The target was the bacterial RNA-binding protein KhpA: MTQTVQATLEKLVKALVEHPEEVVITPIEGDGTVVFEVQVNPEDSGKIIGKKGRTINALRTIIRSSANTGTKKVIMELVG

The starting binder was this antibody Fv: VH: QVQLQQWGAGLLKPSETLSLTCAVYGGSSTKFKISWIRQPPGKGLEWIGEIYTYGFAIYNPSLKSRVTMSVDTSKNQFSLKVSSVTAADTAVYFCARISSSIEPSFVWGKGTTVTVSS VL: QSVLTQPPSASGTPGQRVSISCSGSSSNIGGNDVWWYQQLPGTAPKLLIFYNDLRPSGVPDRFSGSKSGTSASLAISGLRSEDEADYYCAAFDGDVGGWVFGTGTKVTVL

Here is the predicted structure of the unmutated complex.
Amino acid sequence: MTQTVQATLEKLVKALVEHPEEVVITPIEGDGTVVFEVQVNPEDSGKIIGKKGRTINALRTIIRSSANTGTKKVIMELVG
Amino acid sequence: QVQLQQWGAGLLKPSETLSLTCAVYGGSSTKFKISWIRQPPGKGLEWIGEIYTYGFAIYNPSLKSRVTMSVDTSKNQFSLKVSSVTAADTAVYFCARISSSIEPSFVWGKGTTVTVSS
Amino acid sequence: QSVLTQPPSASGTPGQRVSISCSGSSSNIGGNDVWWYQQLPGTAPKLLIFYNDLRPSGVPDRFSGSKSGTSASLAISGLRSEDEADYYCAAFDGDVGGWVFGTGTKVTVL
């Protein structure tokens, strides 16, 4: 489940950026929760966030929905 | 471990430009964002905007025409300017480092009181 | 201007449970996670709850959060005198394109 969600997020993020080779996704596991920390090239941060934050919120919605069959809450955070 | 220090002008006349600085000390991360939030006397919190260390910023649309945020990445110093101030801009202004992870390093500065004379 | 509605006050005696509601809409709480802040008198706010129900390290487990539909709730069990403070909810609002805060709730310990 974590690896499947991570792979999905990675594909989505790489499709949105100019520098897909610089995309790094790091899962941080907690009790009942996993946080996916997303790093991108600084020039690509605006592409992930989008106007009014709409793109990053859409990514969060997709990832949360794809994890609904698992036992862990899934959180995505852009860190750089 | 992370600490925020704020400074700037506290008393302004209408039409002047408010200028505040927030410096971030401690912690090991070089990539983060800070938010600017204000609180008028006796009232609640209002989000002004947020800015990443590499300069990308998102502004409260109701304030965007008058607000500029910036960062000096070599010093981890973040600046807020609010132009054409009025008495409605009287507030305590906070900077806050918002962590994206489950870390206790999520902190607010102590605030800077700004008064705009009537 | 805040678009999240909270009761202006709540009170209890030491040891009691206090709950604070936070009412929003589909553009904010309905589609986004809720954060809760505690503001002790004369101080800056402090994060209590993030992502609806998660606690940062150092926040006691007597603070808990929940979300249902377009509303959220903060509960304080085992109320203590040091819990006397103002409490604010916050959520991102996709129609505004920014964060919105609740109107605030003053908790009094009797």
């Amino acid at each position: 489940m974590t690896q499947t969600v991570q792979a999905t997020l990675e594909k989505l993020v790489k499709a949105l950026v100019e520098h897909p080779e610089e995309v790094v996704i790091t899962p941080i596991e907690g009790d009942g929760t996993v946080v996916f920390e997303v790093q991108v090239n600084p020039e690509d941060s605006g592409k992930i966030i989008g106007k009014k934050g709409r793109t990053i919120n859409a990514l969060r919605t997709i990832i949360r929905s794809s994890a609904n069959t698992g036992t862990k809450k899934v959180i995505m955070e852009l860190v750089g | 471990q992370v600490q925020l220090q704020q400074w700037g002008a506290g008393l302004l006349k209408p039409s002047e430009t408010l200028s505040l600085t927030c410096a971030v000390y401690g912690g090991s991360s070089t990539k983060f964002k800070i938010s600017w939030i204000r609180q008028p006397p006796g009232k609640g919190l209002e989000w002004i905007g947020e800015i990443y260390t590499y300069g990308f910023a998102i502004y409260n649309p109701s304030l965007k025409s008058r607000v500029t945020m910036s960062v000096d990445t070599s010093k981890n110093q973040f600046s807020l300017k609010v132009s054409s101030v009025t008495a409605a801009d009287t507030a305590v202004y906070f900077c806050a480092r918002i962590s994206s992870s489950i870390e206790p390093s999520f902190v607010w500065g102590k605030g800077t009181t700004v008064t705009v004379s009537s | 201007q805040s678009v999240l509605t909270q009761p202006p006050s709540a009170s209890g005696t030491p040891g009691q449970r206090v709950s604070i509601s936070c009412s929003g809409s589909s553009s904010n709480i309905g589609g986004n996670d809720v954060w809760w802040y505690q503001q002790l008198p004369g101080t800056a706010p402090k994060l209590l709850i993030f992502y609806n129900d998660l606690r940062p390290s150092g926040v006691p487990d007597r603070f808990s959060g929940s979300k249902s539909g377009t509303s959220a709730s903060l509960a304080i069990s085992g109320l203590r005198s040091e819990d006397e403070a103002d409490y604010y909810c916050a959520a991102f609002d996709g129609d505004v394109g920014g964060w919105v805060f609740g109107t605030g709730t003053k908790v009094t310990v009797l």

Binder residues carry H: or L: for the heavy or light chain, and unprefixed residues are the target's. Numbering is sequential along each chain.

The site combined helices, a loop and strands. CDR-H2 lay against the helical stretch from P42 to I49, CDR-L3 met the K52–R54 loop, and CDR-L1 reached R64. CDR-H3 and CDR-L2 faced the strands around V35, K73 and E77. All structures and outcomes here come from computation, and no affinity was measured. Each mutant was made from and compared with the incumbent, the best design up to that point.

## Mutant 1: L:N32T + L:G94L

L:N32 in CDR-L1 only grazed N57, while L:G94 in CDR-L3 brushed K52 and R54. The pair was expected to help greatly and was carried forward.

L:T32 still made little contact, but L:L94 packed against R54 and N57 and hydrogen-bonded to R54 through its backbone. The L:G31 backbone also gained a hydrogen bond to N57. Leucine plausibly covered surface that glycine left bare, although the two replacements were not tested separately.

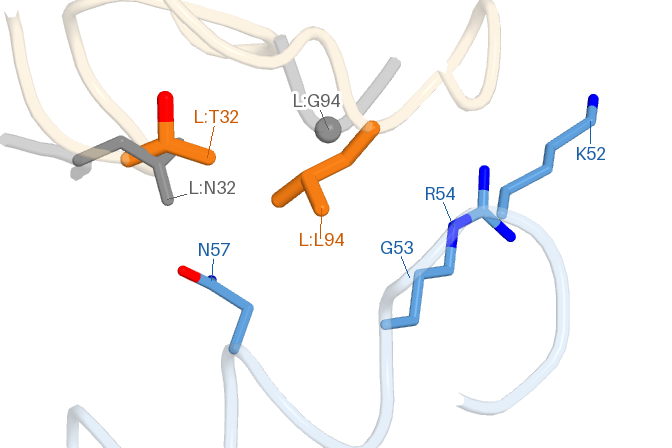
L:G94L and L:N32T near K52, R54 and N57, with old side chains gray, new ones orange and target residues blue. The close-ups each come from a single predicted structure, whose polar contacts are dashed; the text goes by what most predictions agree on, which may be fewer bonds.

## Mutant 2: H:F56W + L:D95L

H:F56 in CDR-H2 rested on S45, G46 and I49. L:D95 in CDR-L3 made a backbone hydrogen bond to K52 and a salt bridge with R54. These replacements were expected to hurt, so the incumbent stayed.

Tryptophan kept G46 and I49 but lost S45, and leucine kept only the backbone bond. A poorer fit on the helix, the missing negative charge, or both could have been responsible.

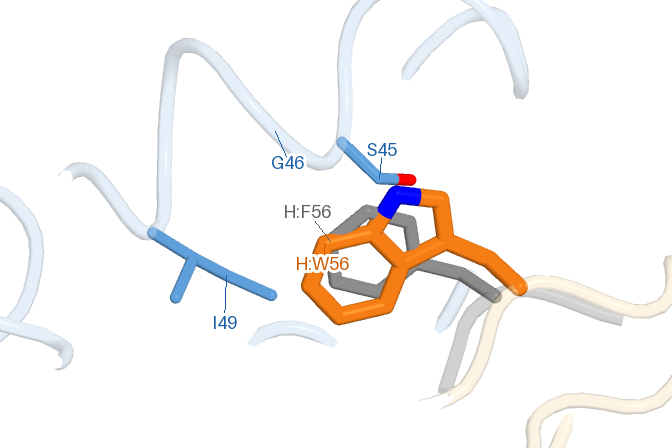
H:F56W beside S45, G46 and I49.

## Mutant 3: L:G31D + L:L54A

The L:G31 backbone bonded to N57, and L:L54 in CDR-L2 touched T33 and I75. The prediction was essentially unchanged, and neither replacement was kept.

Aspartate preserved the bond, which needs no particular side chain. Alanine contacted K73 instead, and H:F32 gained a backbone-to-backbone hydrogen bond with V79. Gains and losses may have cancelled.

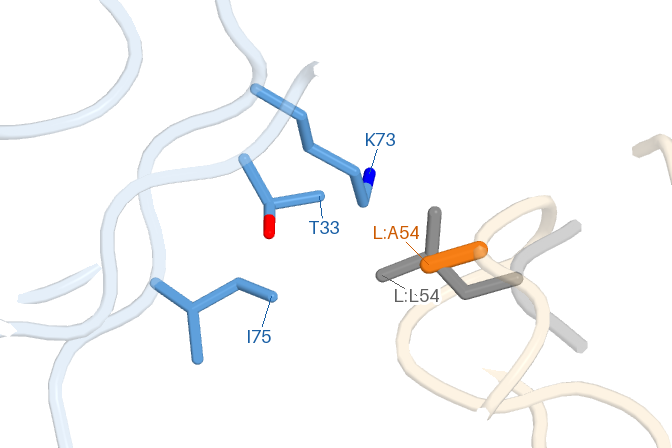
L:L54A with T33, K73 and I75.

## Mutant 4: H:Y54L + L:D33G

H:Y54 in CDR-H2 sat against P42, S45 and G80 and hydrogen-bonded to S45. L:D33 in CDR-L1 formed a salt bridge with R64. Changing both was expected to hurt badly, and the mutant was dropped.

No reliable binding arrangement emerged, so there were no new contacts to read. Removing two polar interactions at once was a plausible cause.

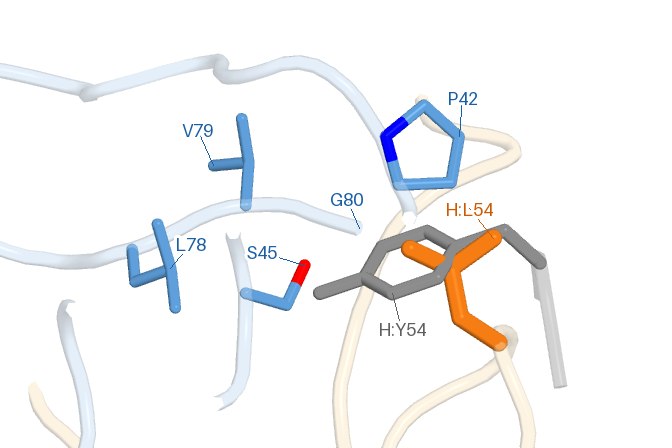
H:Y54L near P42, S45 and G80.

## Mutant 5: L:L94G + L:V96L

L:L94 covered R54 and N57, whereas nearby L:V96 hardly reached K52. The incumbent stood, as this combination was expected to hurt considerably.

Glycine merely brushed K52, and L:L96 found no lasting contact. L:T32 settled against N57, but the L:G31 bond disappeared. Since threonine was still present, the result supported leucine as an important part of the first gain, though L:V96L may also have cost something.

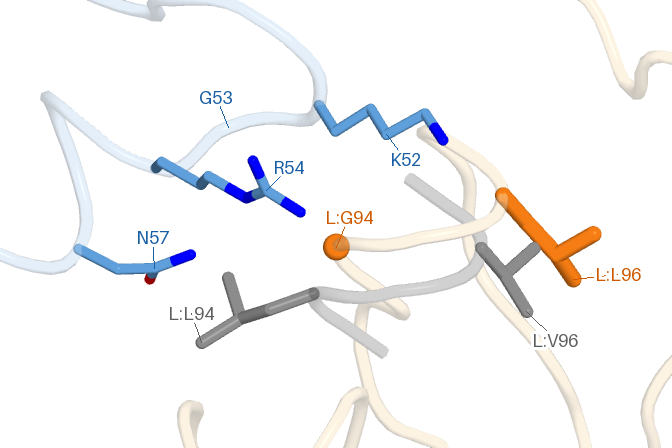
L:L94G and L:V96L by K52, R54 and N57.

## Mutant 6: H:Y52L + L:G97Y

H:Y52 in CDR-H2 leaned on L78, and L:G97 in CDR-L3 skimmed K52. Together the replacements were expected to hurt severely and were discarded.

The complex could not be modelled with confidence. Tyrosine may have been too bulky for the glycine's place, or leucine a poor substitute for the ring against L78.

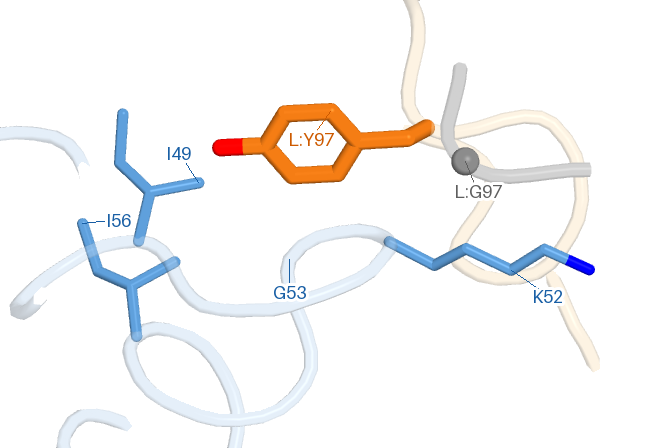
L:G97Y with I49, K52, G53 and I56.

## Mutant 7: L:D53N + L:L94D

L:D53 in CDR-L2 made a salt bridge with K73, and L:L94 lay over R54 and N57. This mutant was expected to hurt a great deal, leaving the incumbent in place.

No dependable structure resulted. Asparagine removed the charge facing K73, and aspartate probably could not reproduce leucine's nonpolar packing, even beside an arginine.

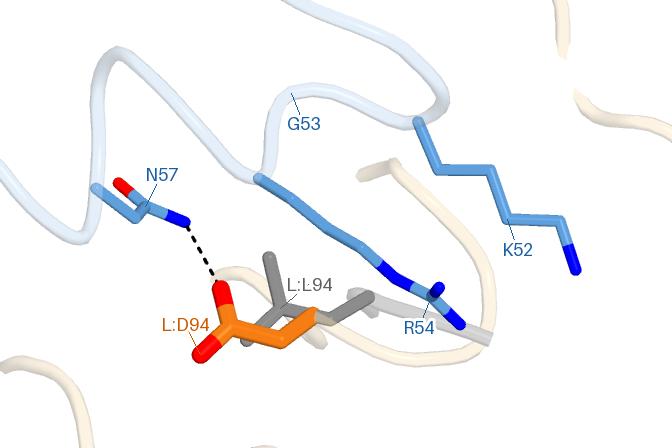
L:L94D beside K52, R54 and N57.

## Mutant 8: H:S100F

H:S100 in CDR-H3 touched the strand residue E77. Phenylalanine was expected to help, and this mutant became the incumbent.

The partner was still E77. The larger ring likely buried more strand surface, including the nonpolar stem of the glutamate. As the only replacement, it could take the credit.

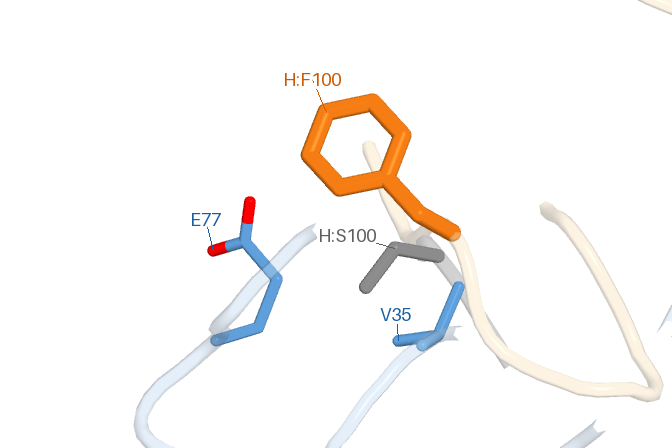
H:S100F with V35 and E77.

## Mutant 9: L:L54Q + L:F92Y

L:L54 now contacted T33 and K73, while L:F92 in CDR-L3 lay on K52 and G53. The pair was expected to hurt and was not retained.

Glutamine held K73 but lost T33. Tyrosine kept the ring's contacts and added a hydrogen bond to the K52 backbone. The contacts did not clearly explain the decline, since alanine at L:54 had also lost T33 without a net penalty.

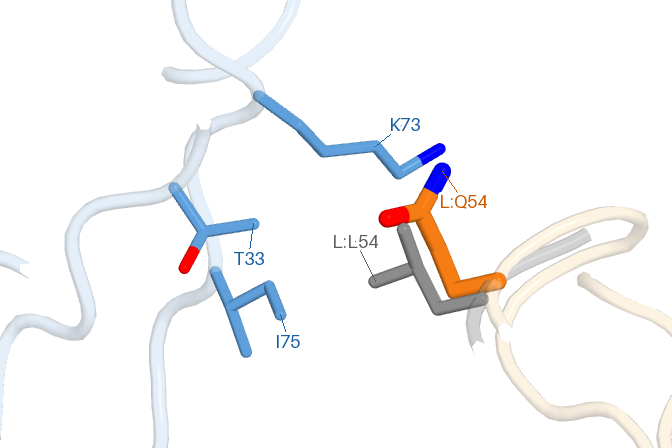
L:L54Q near T33, K73 and I75.

## Mutant 10: H:F56T + L:L94S

H:F56 spanned S45, G46 and I49, and L:L94 rested against R54 and N57. Shrinking both was expected to hurt substantially, so neither change survived.

Threonine reached only I49. Serine retained the backbone bond to R54 without the packing, and L:G31 lost its bond to N57. Small polar side chains apparently covered too little of these patches.

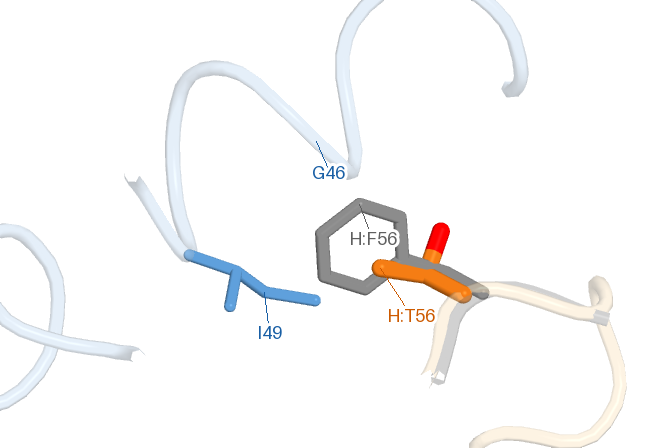
H:F56T by G46 and I49, with the old binder superimposed on the new pose.

## Mutant 11: H:I102P + L:F92W

H:I102 in CDR-H3 contacted I28, and L:F92 covered K52 and G53. This combination was expected to help, and both replacements joined the incumbent.

Tryptophan kept those loop contacts and hydrogen-bonded to the K52 backbone. Proline only grazed I28, but H:S101 now met I28, H:F100 reached V35 and H:K31 touched V79, while the L:G31 bond was lost. Tyrosine had also bonded to K52 in mutant 9, so that bond alone was an unconvincing explanation. The broader ring or a reshaped CDR-H3 may have mattered more.

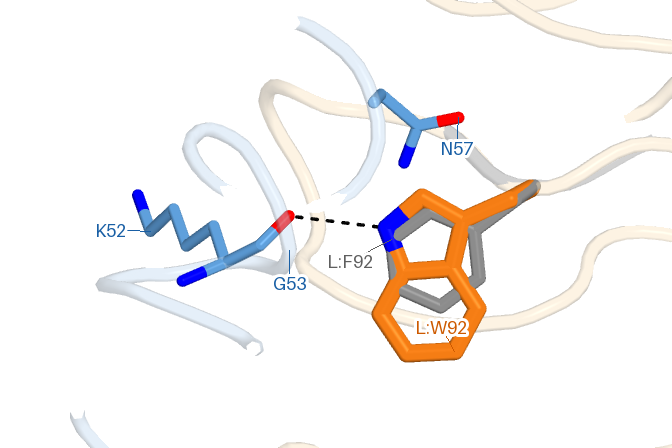
L:F92W with K52, G53 and N57.

## Mutant 12: H:Y54N + H:F56Y

H:Y54 touched P42, S45 and G80, and H:F56 touched S45, G46 and I49. The replacements were expected neither to help nor to hurt, and the incumbent remained.

Asparagine kept P42, G80 and the hydrogen bond to S45, while tyrosine matched phenylalanine's contacts. This suggested that hydrogen bonding at H:54, which a leucine side chain cannot supply, mattered more than a ring.

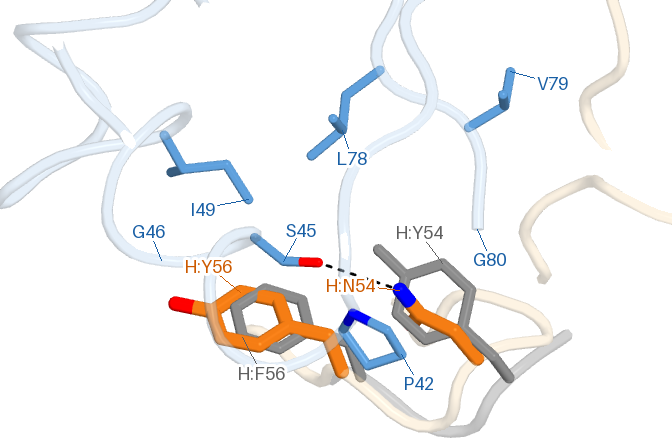
H:Y54N and H:F56Y among P42, S45, G46, I49 and G80.

## Mutant 13: L:W92L + L:L94Y

L:W92 engaged K52 and G53, next to L:L94 on R54 and N57. Replacing the two was expected to hurt, and the mutant was set aside.

L:L92 left the loop and only brushed R60. L:Y94 held R54 but not N57. The L:G31 bond returned, while L:Y51 lost its hydrogen bond to R60. An aromatic at L:94 seemingly could not make up for losing one at L:92.

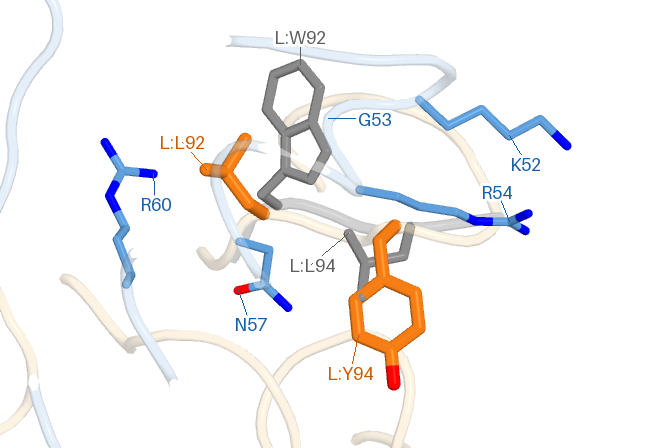
L:W92L and L:L94Y near K52, G53, R54, N57 and R60.

## Mutant 14: L:D95E

L:D95 bonded to K52 through its backbone and paired with the charge of R54. No appreciable change was predicted, so aspartate stayed.

Glutamate kept the backbone bond but lost the salt bridge. That particular bridge therefore looked dispensable, at least while the negative charge remained.

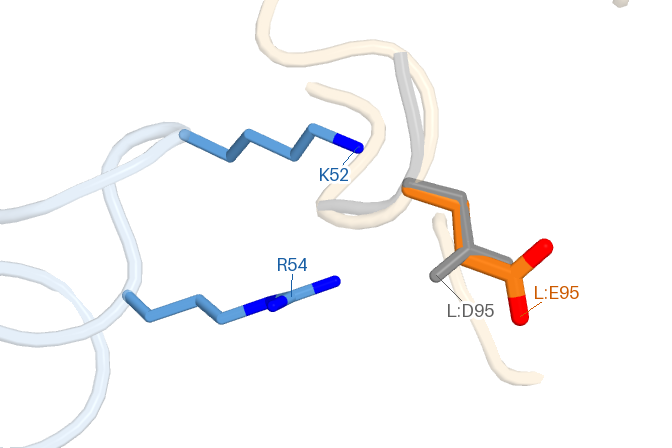
L:D95E beside K52 and R54.

## Mutant 15: L:Y51L

L:Y51 in CDR-L2 hydrogen-bonded to R60 and E77 and lay against I75 and E77. Leucine was expected to hurt and was rejected.

It retained only I75. H:F100 gained I75 and L:G31 regained its bond, but L:L54 lost T33 and I75. Tyrosine probably suited this mixed surface because it offered both a ring for packing and a hydroxyl for the charged residues.

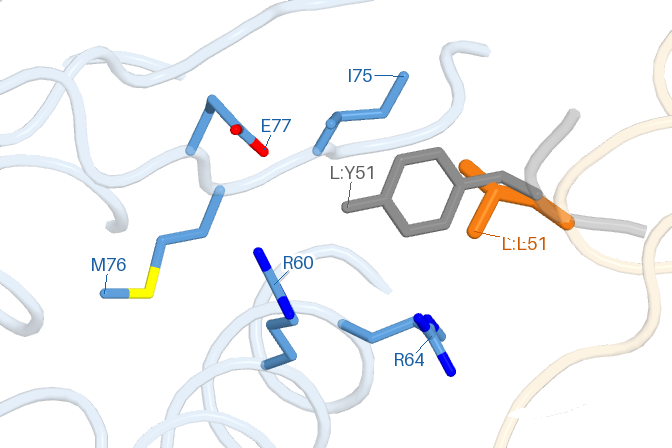
L:Y51L with R60, I75 and E77.

## The best design and what it suggests

Mutant 11 finished best, carrying H:S100F + H:I102P + L:N32T + L:F92W + L:G94L. Together these were expected to help greatly relative to the start, and the interface was modelled with confidence.

Its sequence was: VH: QVQLQQWGAGLLKPSETLSLTCAVYGGSSTKFKISWIRQPPGKGLEWIGEIYTYGFAIYNPSLKSRVTMSVDTSKNQFSLKVSSVTAADTAVYFCARISFSPEPSFVWGKGTTVTVSS VL: QSVLTQPPSASGTPGQRVSISCSGSSSNIGGTDVWWYQQLPGTAPKLLIFYNDLRPSGVPDRFSGSKSGTSASLAISGLRSEDEADYYCAAWDLDVGGWVFGTGTKVTVL

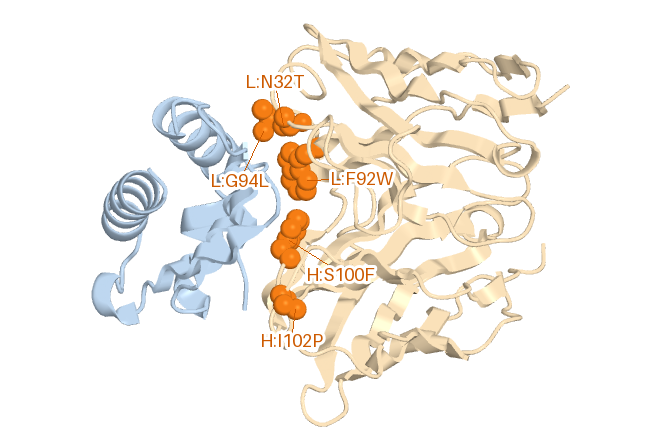
The final complex, with the target pale blue, the binder pale orange and side chains that differ from the start as orange spheres.

Against KhpA, the predictions favored substantial side chains covering the K52–N57 region, with tryptophan at L:92 and leucine at L:94. On the strands, they favored phenylalanine at H:100 over V35 and E77, and tyrosine at L:51 linking E77 to helical R60. These last two preferences rested on single replacements and were the clearest. On the P42–I49 stretch, phenylalanine or tyrosine at H:56 and a hydrogen-bonding side chain at H:54 fitted best.

Paired replacements gave less direct support for keeping aspartates at L:33 and L:53 opposite R64 and K73, tyrosine at H:52 and glycine at L:97. The predictions argued against combinations that removed those charges, put small or acidic residues at L:94, or stripped the rings from H:56 and L:92.